# Interface mutations in a minibinder against an M23 family metallopeptidase

The target is an M23 family metallopeptidase from Actinomycetes, possibly a single domain of the full protein.

Target sequence: MKKLFCVCTCLVFALSRCPTSSAVPHYRFLWPCGYKSRVVRSFAPPAKKWLAGHRGVDLACGRKIFAPAAGTVYFSGNIAGKYVISIKHSEHLRTTYEPVRSDLKKGQSVKKGQFIGTLMPGHHDALHWGALVGRDRYINPLQFLFGPIRLKPL

Starting 75-residue minibinder: QDYKEIFELLPKQKFKDEDDIDAVANHLQMHYGNYAELVKAFDEYMKENKEYFKGREEQMNKLLKRMRSIIKEDQ

The predicted pose of the binder on its target:
């Protein structure tokens, strides 16, 4: 009766086995800055996985960064001199945030809207926000802000 | 390209499991436009600097294997 009339489908990753008590995953995100934020650099994926591109968006953010959706911390630490936190939202969707220093550790659960870390000073005080489907396919995270999104079935 | 700083930082990474390897490989993919060149340079750097990587070879080889798989998956 409900739930299907408001679906905005960009990429459907729905599992064929519809669970008895669980719905097909629908992703709706809050802004990671805690408010609607200006996009200072747009998503611009490369033609090939190894070529140059912009595999996320840069947002003008304040210092506090919040989880756009519930999940589990996939990674939290420093990579090659930059603070990174990543959140796994499902078997198929991760998000990443940099440069963000966090006291959260891998395996910790986060709730939607939970504080996850502090934006570190750097490149124009912008948050780099990425969305990764599977192991290495980046998609535009902004699509999840404008309505529930189902990922395309495998 | 001068990758020395990154290659000296990679053996200092703590890898608790394969997810950490994935996260590091994806981060490098995100920041390096010539990723195939980066992978080749890293392999060569490890061979030329074996003493620096002593005790971390297994983890660095796992990272390198994951990085190479990203290049191959477009095939």
């Amino acid at each position: 009766m409900k739930k299907l009339f408001c679906v905005c489908t960009c990429l459907v990753f729905a599992l064929s086995r519809c669970p008895t008590s669980s719905a097909v995953p629908h992703y709706r995100f809050l802004w990671p800055c805690g408010y609607k934020s200006r996009v200072v650099r747009s998503f611009a994926p490369p033609a090939k996985k190894w070529l140059a591109g912009h595999r996320g968006v840069d947002l003008a953010c304040g210092r506090k960064i919040f989880a756009p959706a519930a999940g589990t911390v996939y990674f939290s630490g420093n990579i090659a001199g930059k603070y990174v936190i990543s959140i796994k939202h499902s078997e198929h969707l991760r998000t990443t945030y940099e440069p963000v220093r966090s006291d959260l550790k891998k395996g910790q659960s986060v709730k939607k809207g939970q504080f996850i870390g502090t934006l570190m000073p750097g490149h124009h005080d912008a948050l780099h926000w990425g969305a990764l489907v599977g192991r290495d396919r980046y998609i535009n995270p902004l699509q999840f802000l404008f309505g529930p999104i189902r990922l395309k079935p495998l | 390209q001068d990758y020395k700083e990154i290659f000296e930082l990679l053996p200092k990474q703590k890898f608790k499991d394969e997810d950490d390897i994935d996260a590091v490989a994806n981060h490098l993919q995100m920041h390096y436009g010539n990723y195939a060149e980066l992978v080749k340079a890293f392999d060569e750097y490890m061979k030329e600097n074996k003493e620096y990587f002593k005790g971390r070879e297994e983890q660095m080889n796992k990272l390198l294997k994951r990085m190479r798989s990203i290049i191959k998956e477009d095939q």

The target site combines strand residues, including Tyr74, Ile79, Lys82, Glu98 and His128, with loops bearing Trp50, Ala52, Arg55, Lys106 and Arg135. Helix 2 of the binder supplies much of the starting interface. All structures and binding effects described here are computed, and none has been measured. Each variant is built on and compared with the reference, the best design up to that point.

## 1. D19V and D20F

For D19V with D20F, the predicted change in binding is negligible. Both helix 2 aspartates give up salt bridges to target Lys106. Val19 still rests against target Tyr74 and Lys106 but cannot hydrogen-bond to the tyrosine, while Phe20 meets target Phe75. Binder Asn26 also loses hydrogen bonds. New nonpolar contact may offset these polar losses. The starting design remains the reference.

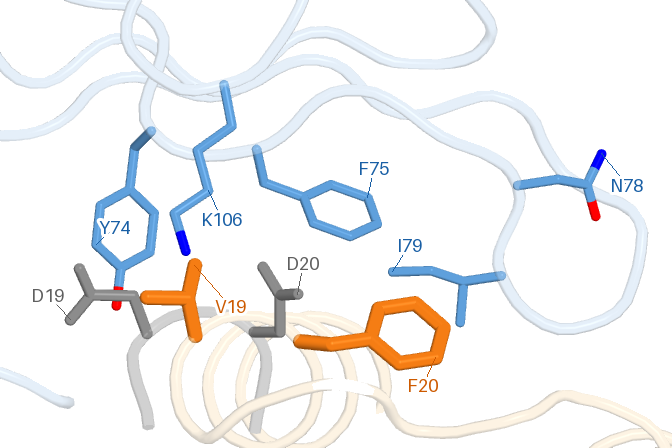
D19V and D20F (old side chains gray, new orange) with target Tyr74, Phe75, Asn78, Ile79 and Lys106 (blue). Here and below, any dashes link polar atoms that lie close in one sampled model; some don't hold up in repeat predictions, and the text doesn't count them.

## 2. D19I and Y35F

Relative to the reference, D19I and Y35F make the modelled interaction neither stronger nor weaker. Like valine, Ile19 retains only the packing against target Tyr74 and Lys106. In helix 3, Phe35 keeps both the packing and the backbone hydrogen bond with target Trp50, suggesting that the tyrosine hydroxyl is dispensable. Neither mutation is kept.

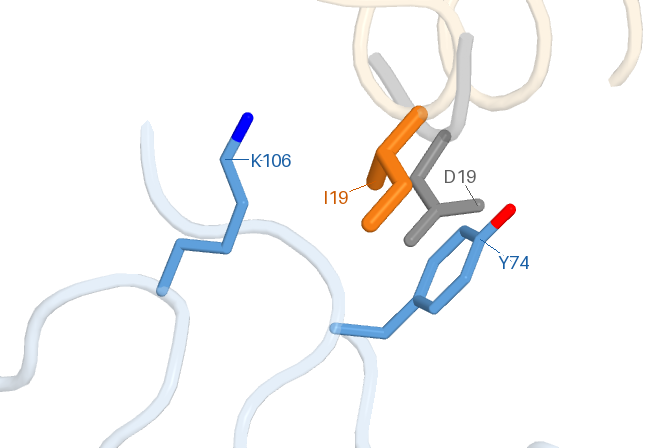
D19I with target Tyr74 and Lys106.

## 3. D22E and Q29L

The model suggests that D22E and Q29L, both in helix 2, leave affinity about where it was. Glu22 preserves the salt bridge to target Arg135 but loses the hydrogen bond to Tyr74. Leu29 trades a hydrogen bond to the target's Lys49 backbone for packing against Arg55 and Tyr138. The reference is unchanged.

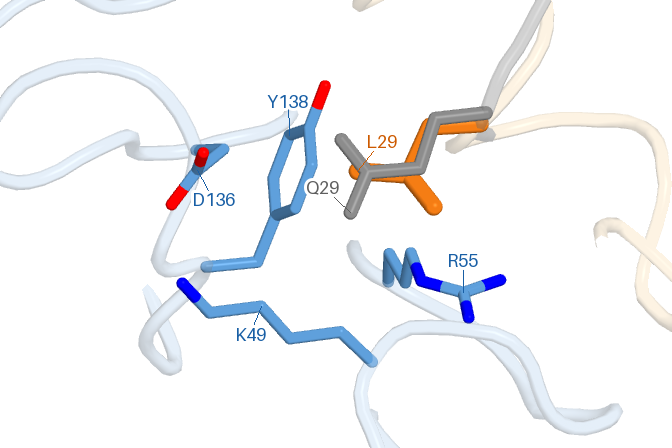
Q29L with target Lys49, Arg55, Asp136 and Tyr138.

## 4. D20V and I70W

Here D20V and I70W are examined, and predicted binding is diminished. In the reference, Asp20 pairs with target Lys106, and Ile70 in helix 4 lies against target Asp136. The variant cannot be placed reliably on the target, so contacts cannot show whether lost charge or added bulk matters. It is discarded.

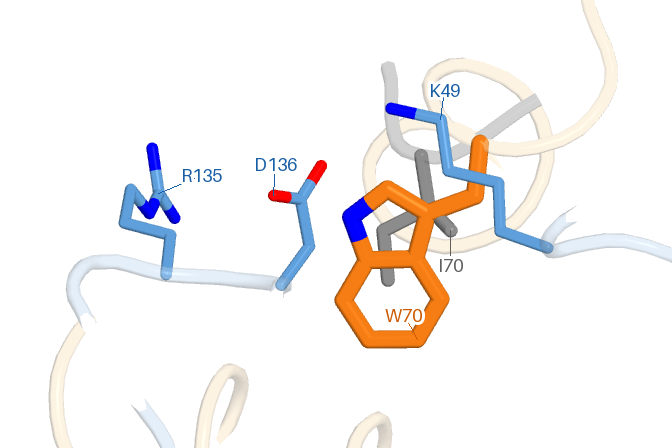
I70W with target Lys49, Arg135 and Asp136.

## 5. Q29M and H31N

The expected consequence of Q29M and H31N is preserved binding. Met29 makes the same trade as leucine, settling against target Arg55 and Tyr138. Nearby in helix 2, Asn31 keeps the histidine's hydrogen bond to target Glu98 and replaces packing against Lys82 with another hydrogen bond. A neutral amide thus appears compatible with these opposite charges. Neither mutation is adopted.

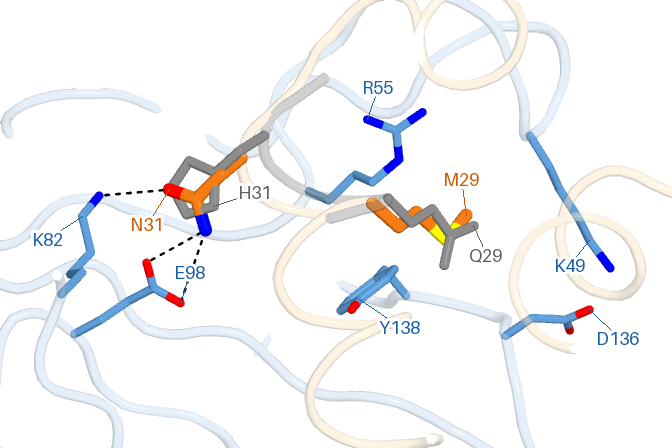
Q29M and H31N with target Lys49, Arg55, Lys82, Glu98, Asp136 and Tyr138.

## 6. D19H and R66A

For D19H with R66A, the computed change in binding is a decrease. Asp19 originally engages target Tyr74 and Lys106, while Arg66 in helix 4 lies against target Arg135, despite their like charges, and hydrogen-bonds to its backbone. The variant's placement is too uncertain to explain the decline, and the reference stands.

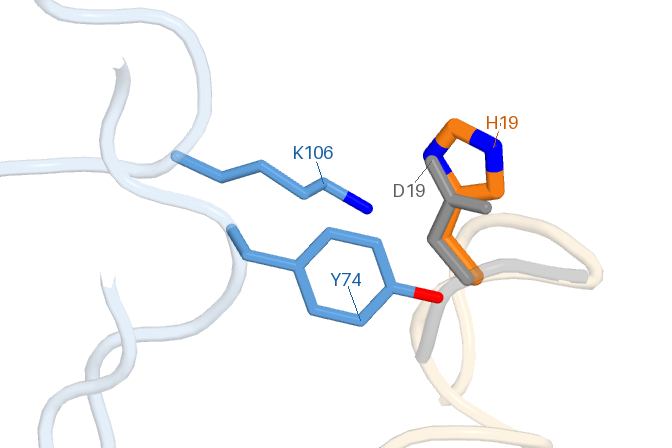
D19H with target Tyr74 and Lys106.

## 7. H27F and Q29E

Compared with the reference, H27F and Q29E leave the predicted interaction about as strong. In helix 2, Phe27 loses the histidine's hydrogen bond to target Glu98 but extends its packing from Ile79 and Lys82 to Ala80, Val84 and Glu98. Glu29 exchanges the bond to target Lys49 for a salt bridge with Arg55 and a hydrogen bond to Tyr138. These contacts bring no evident net benefit, and the pair is set aside.

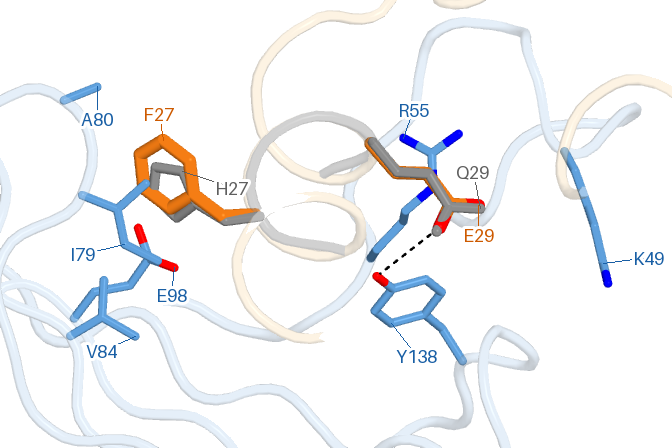
H27F and Q29E with target Lys49, Arg55, Ile79, Ala80, Val84, Glu98 and Tyr138.

## 8. H27F and M30D

The model suggests that H27F and M30D leave affinity far higher than before. Phe27 again exchanges a hydrogen bond for broader packing, covering target Ile79, Lys82, Val84 and Glu98. One helical turn away, Met30 had rested against target Glu98 and His128; Asp30 hydrogen-bonds to His128, although it brings a like charge near Glu98.

An aromatic ring plausibly suits the nonpolar target patch at Ile79 and Val84. However, H27F gives no gain alongside Q29E, so neither mutation can be credited alone. Both enter the new reference.

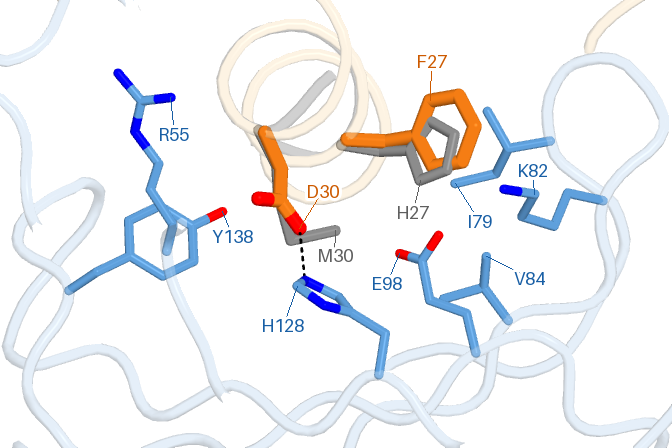
H27F and M30D with target Arg55, Ile79, Lys82, Val84, Glu98, His128 and Tyr138.

## 9. D19L and G33S

This variant combines D19L and G33S, which diminish modelled binding. Leu19 still touches target Tyr74 but loses the hydrogen bond to it and all contact with Lys106. In the loop after helix 2, Ser33 keeps the backbone hydrogen bond to target Ala52 and adds packing there. Either the lost contacts or a loop preference for flexible glycine could be responsible. Neither mutation is retained.

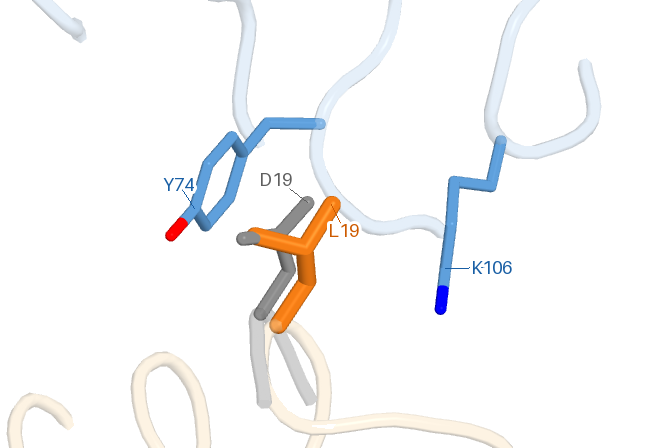
D19L with target Tyr74 and Lys106.

## 10. I70W and I71V

The predicted consequence of I70W and I71V in helix 4 is weakened binding. Trp70 lies against target Asp136 as isoleucine does, while the shorter Val71 now only grazes target Trp50. Binder Gln29 also loses a hydrogen bond to the target's Asp136 backbone. Reduced coverage of Trp50 may contribute, although I70W also appears in the unfavorable variant 4. The reference is kept.

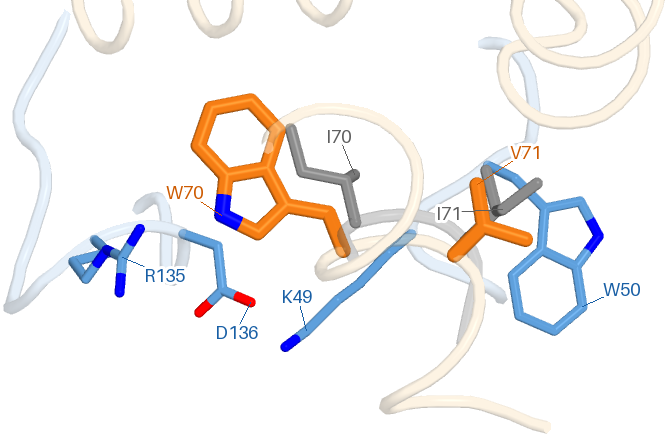
I70W and I71V with target Lys49, Trp50, Arg135 and Asp136.

## 11. L9K and D30L

For L9K with D30L, essentially no change in binding is computed. Lys9 in helix 1 maintains contact with target Ala80 and adds a hydrogen bond to its backbone. Leu30 loses the hydrogen bond to target His128, removes the like charge near Glu98, and packs against Arg55, His128 and Tyr138. Aspartate therefore seems replaceable here, unless Lys9 masks a loss. The reference keeps Leu9 and Asp30.

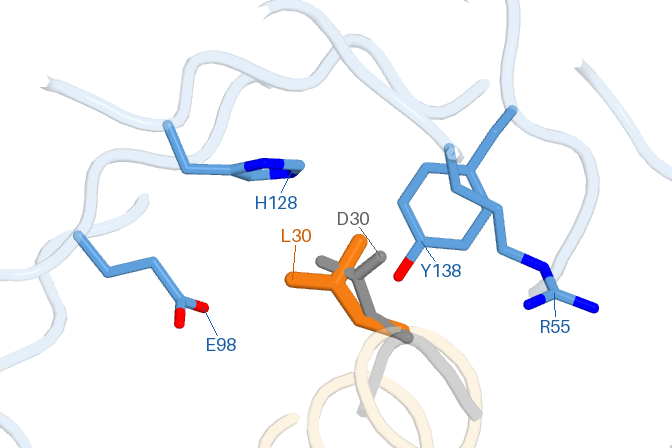
D30L with target Arg55, Glu98, His128 and Tyr138.

## 12. D19T and H31E

Relative to the reference, D19T and H31E make the predicted interaction weaker. Thr19 replaces the salt bridge to target Lys106 with a hydrogen bond and no longer hydrogen-bonds to Tyr74. Glu31 gains a salt bridge to target Lys82 but puts negative charge beside Glu98, the histidine's hydrogen-bond partner. Repulsion there would fit the earlier tolerance of neutral asparagine, though Thr19 may contribute. Both mutations are dropped.

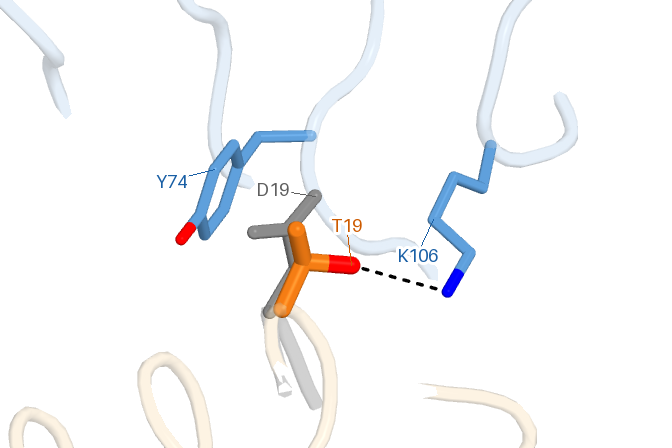
D19T with target Tyr74 and Lys106.

## 13. V24Y and G33F

The model suggests that V24Y and G33F leave affinity far lower than before. Tyr24 in helix 2 contacts target Ile79, as valine does. Phe33 preserves the backbone bond to target Ala52 and adds packing against it. These contacts do not explain so large a loss. Both replacements of Gly33 accompany declines, hinting at loop strain, but crowding by Tyr24 is also possible. The reference stands.

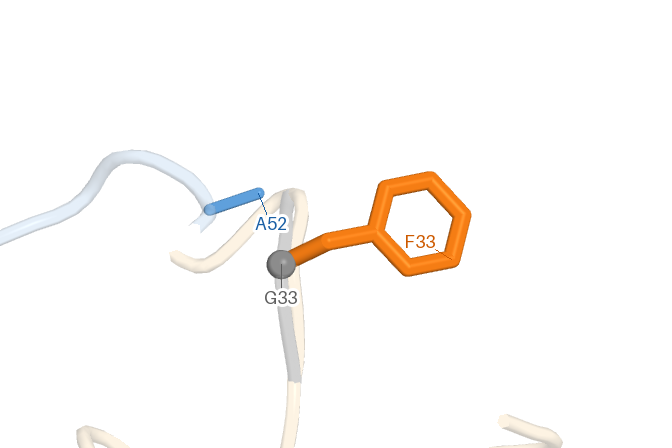
G33F with target Ala52.

## 14. I6E and L9Y

Here I6E and L9Y are examined in helix 1, and expected binding is greatly diminished. Glu6 loses the isoleucine's marginal contact with target Ala80, while Tyr9 reaches beyond Ala80 to touch Ile79 and hydrogen-bond to Asn78. Binder residues 29, 30 and 31 lose packing against target Arg55, His128 and Glu98, respectively, suggesting that the pair disturbs the seating of helix 2. Neither is carried forward.

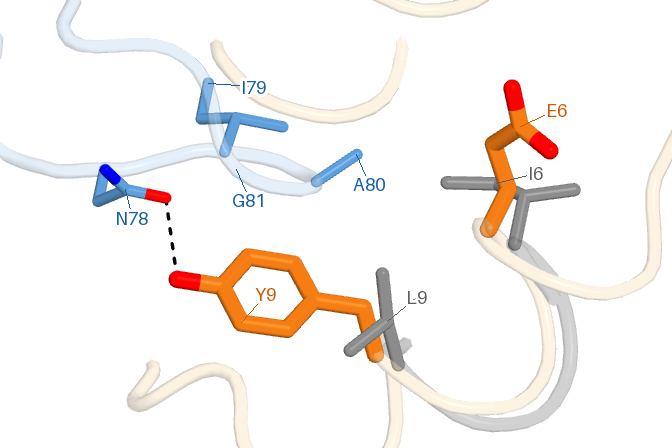
L9Y and I6E with target Asn78, Ile79, Ala80 and Gly81.

## 15. D22E and R66E

The computed consequence of D22E and R66E is weakened binding. Glu22 retains its bonds to target Tyr74 and Arg135 and adds a salt bridge to Arg94. Glu66 replaces like-charge packing against target Arg135 with a salt bridge. The improved charge pairing does not explain the result. Since variant 6 also removes Arg66, this arginine may contribute through packing or support of the binder's fold. The reference is unchanged.

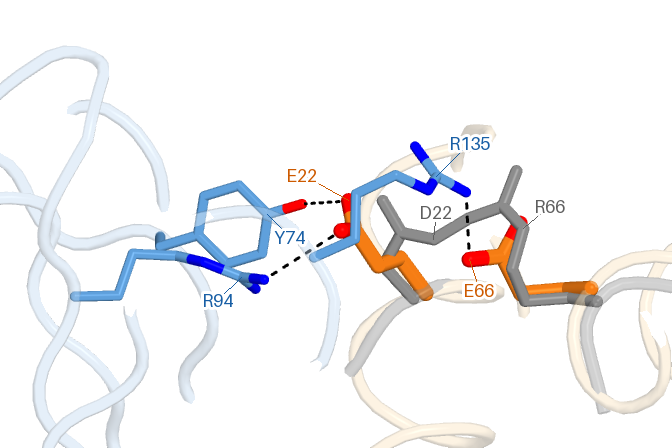
D22E and R66E with target Tyr74, Arg94 and Arg135.

## 16. I6L and D22W

For I6L with D22W, the predicted change in binding is an increase. Leu6, like isoleucine, only brushes target Ala80. Trp22 gives up the hydrogen bond to target Tyr74 and the salt bridge to Arg135, lying against that arginine instead. Target Lys106 loses its pairing with binder Asp19 and gains one with Asp20. An indole ring beside arginine could provide a cation–π interaction, but the effect of D22W is not isolated. Both mutations are kept.

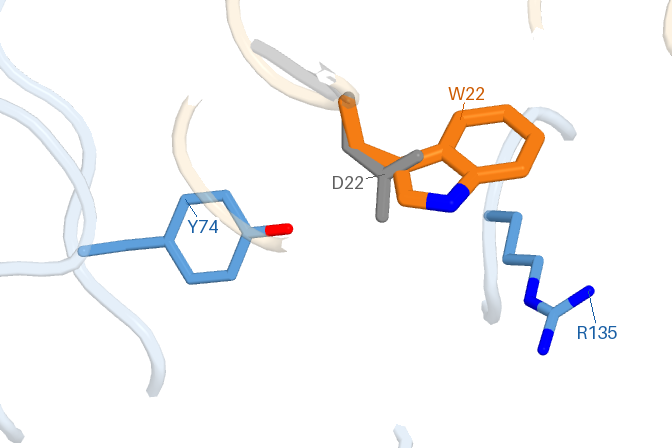
D22W with target Tyr74 and Arg135.

## Final design

The best design carries I6L, D22W, H27F and M30D. It is predicted to bind far better than the starting design, and its interface is modelled with confidence.

Final sequence: QDYKELFELLPKQKFKDEDDIWAVANFLQDHYGNYAELVKAFDEYMKENKEYFKGREEQMNKLLKRMRSIIKEDQ

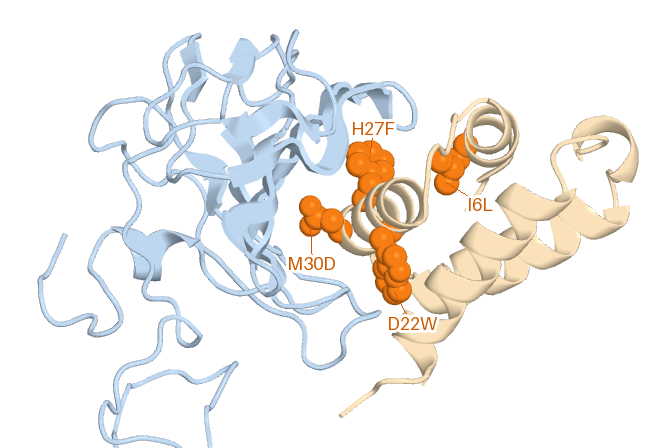
The final complex, with the target pale blue, the binder pale orange and the mutated side chains as orange spheres.

## What the target wants from a binder

The predictions favor an interface centered on binder helix 2, with tryptophan at position 22 against target Arg135 and phenylalanine at 27 over target Ile79 and Val84. Each is supported only in combination with another mutation. Binder position 30 accepts aspartate or leucine beside target His128, and position 31 suits histidine or asparagine, which can hydrogen-bond to target Glu98. Binder position 29 tolerates glutamine, glutamate, leucine or methionine. Binder Asn26, never mutated, supplies further hydrogen bonds.

Around this core, the favored design keeps Gly33 against target Ala52, Tyr35 and Ile71 against target Trp50, and acidic residues near target Lys48, Lys49 and Lys106.

With the caveat that all mutations come in pairs, the predictions disfavor replacing binder Gly33 or Arg66, placing an acid at 31, and placing tryptophan at 70. The largest predicted losses come from V24Y with G33F and from I6E with L9Y. Extra salt bridges or hydrogen bonds are not in themselves a reliable route to better predicted binding.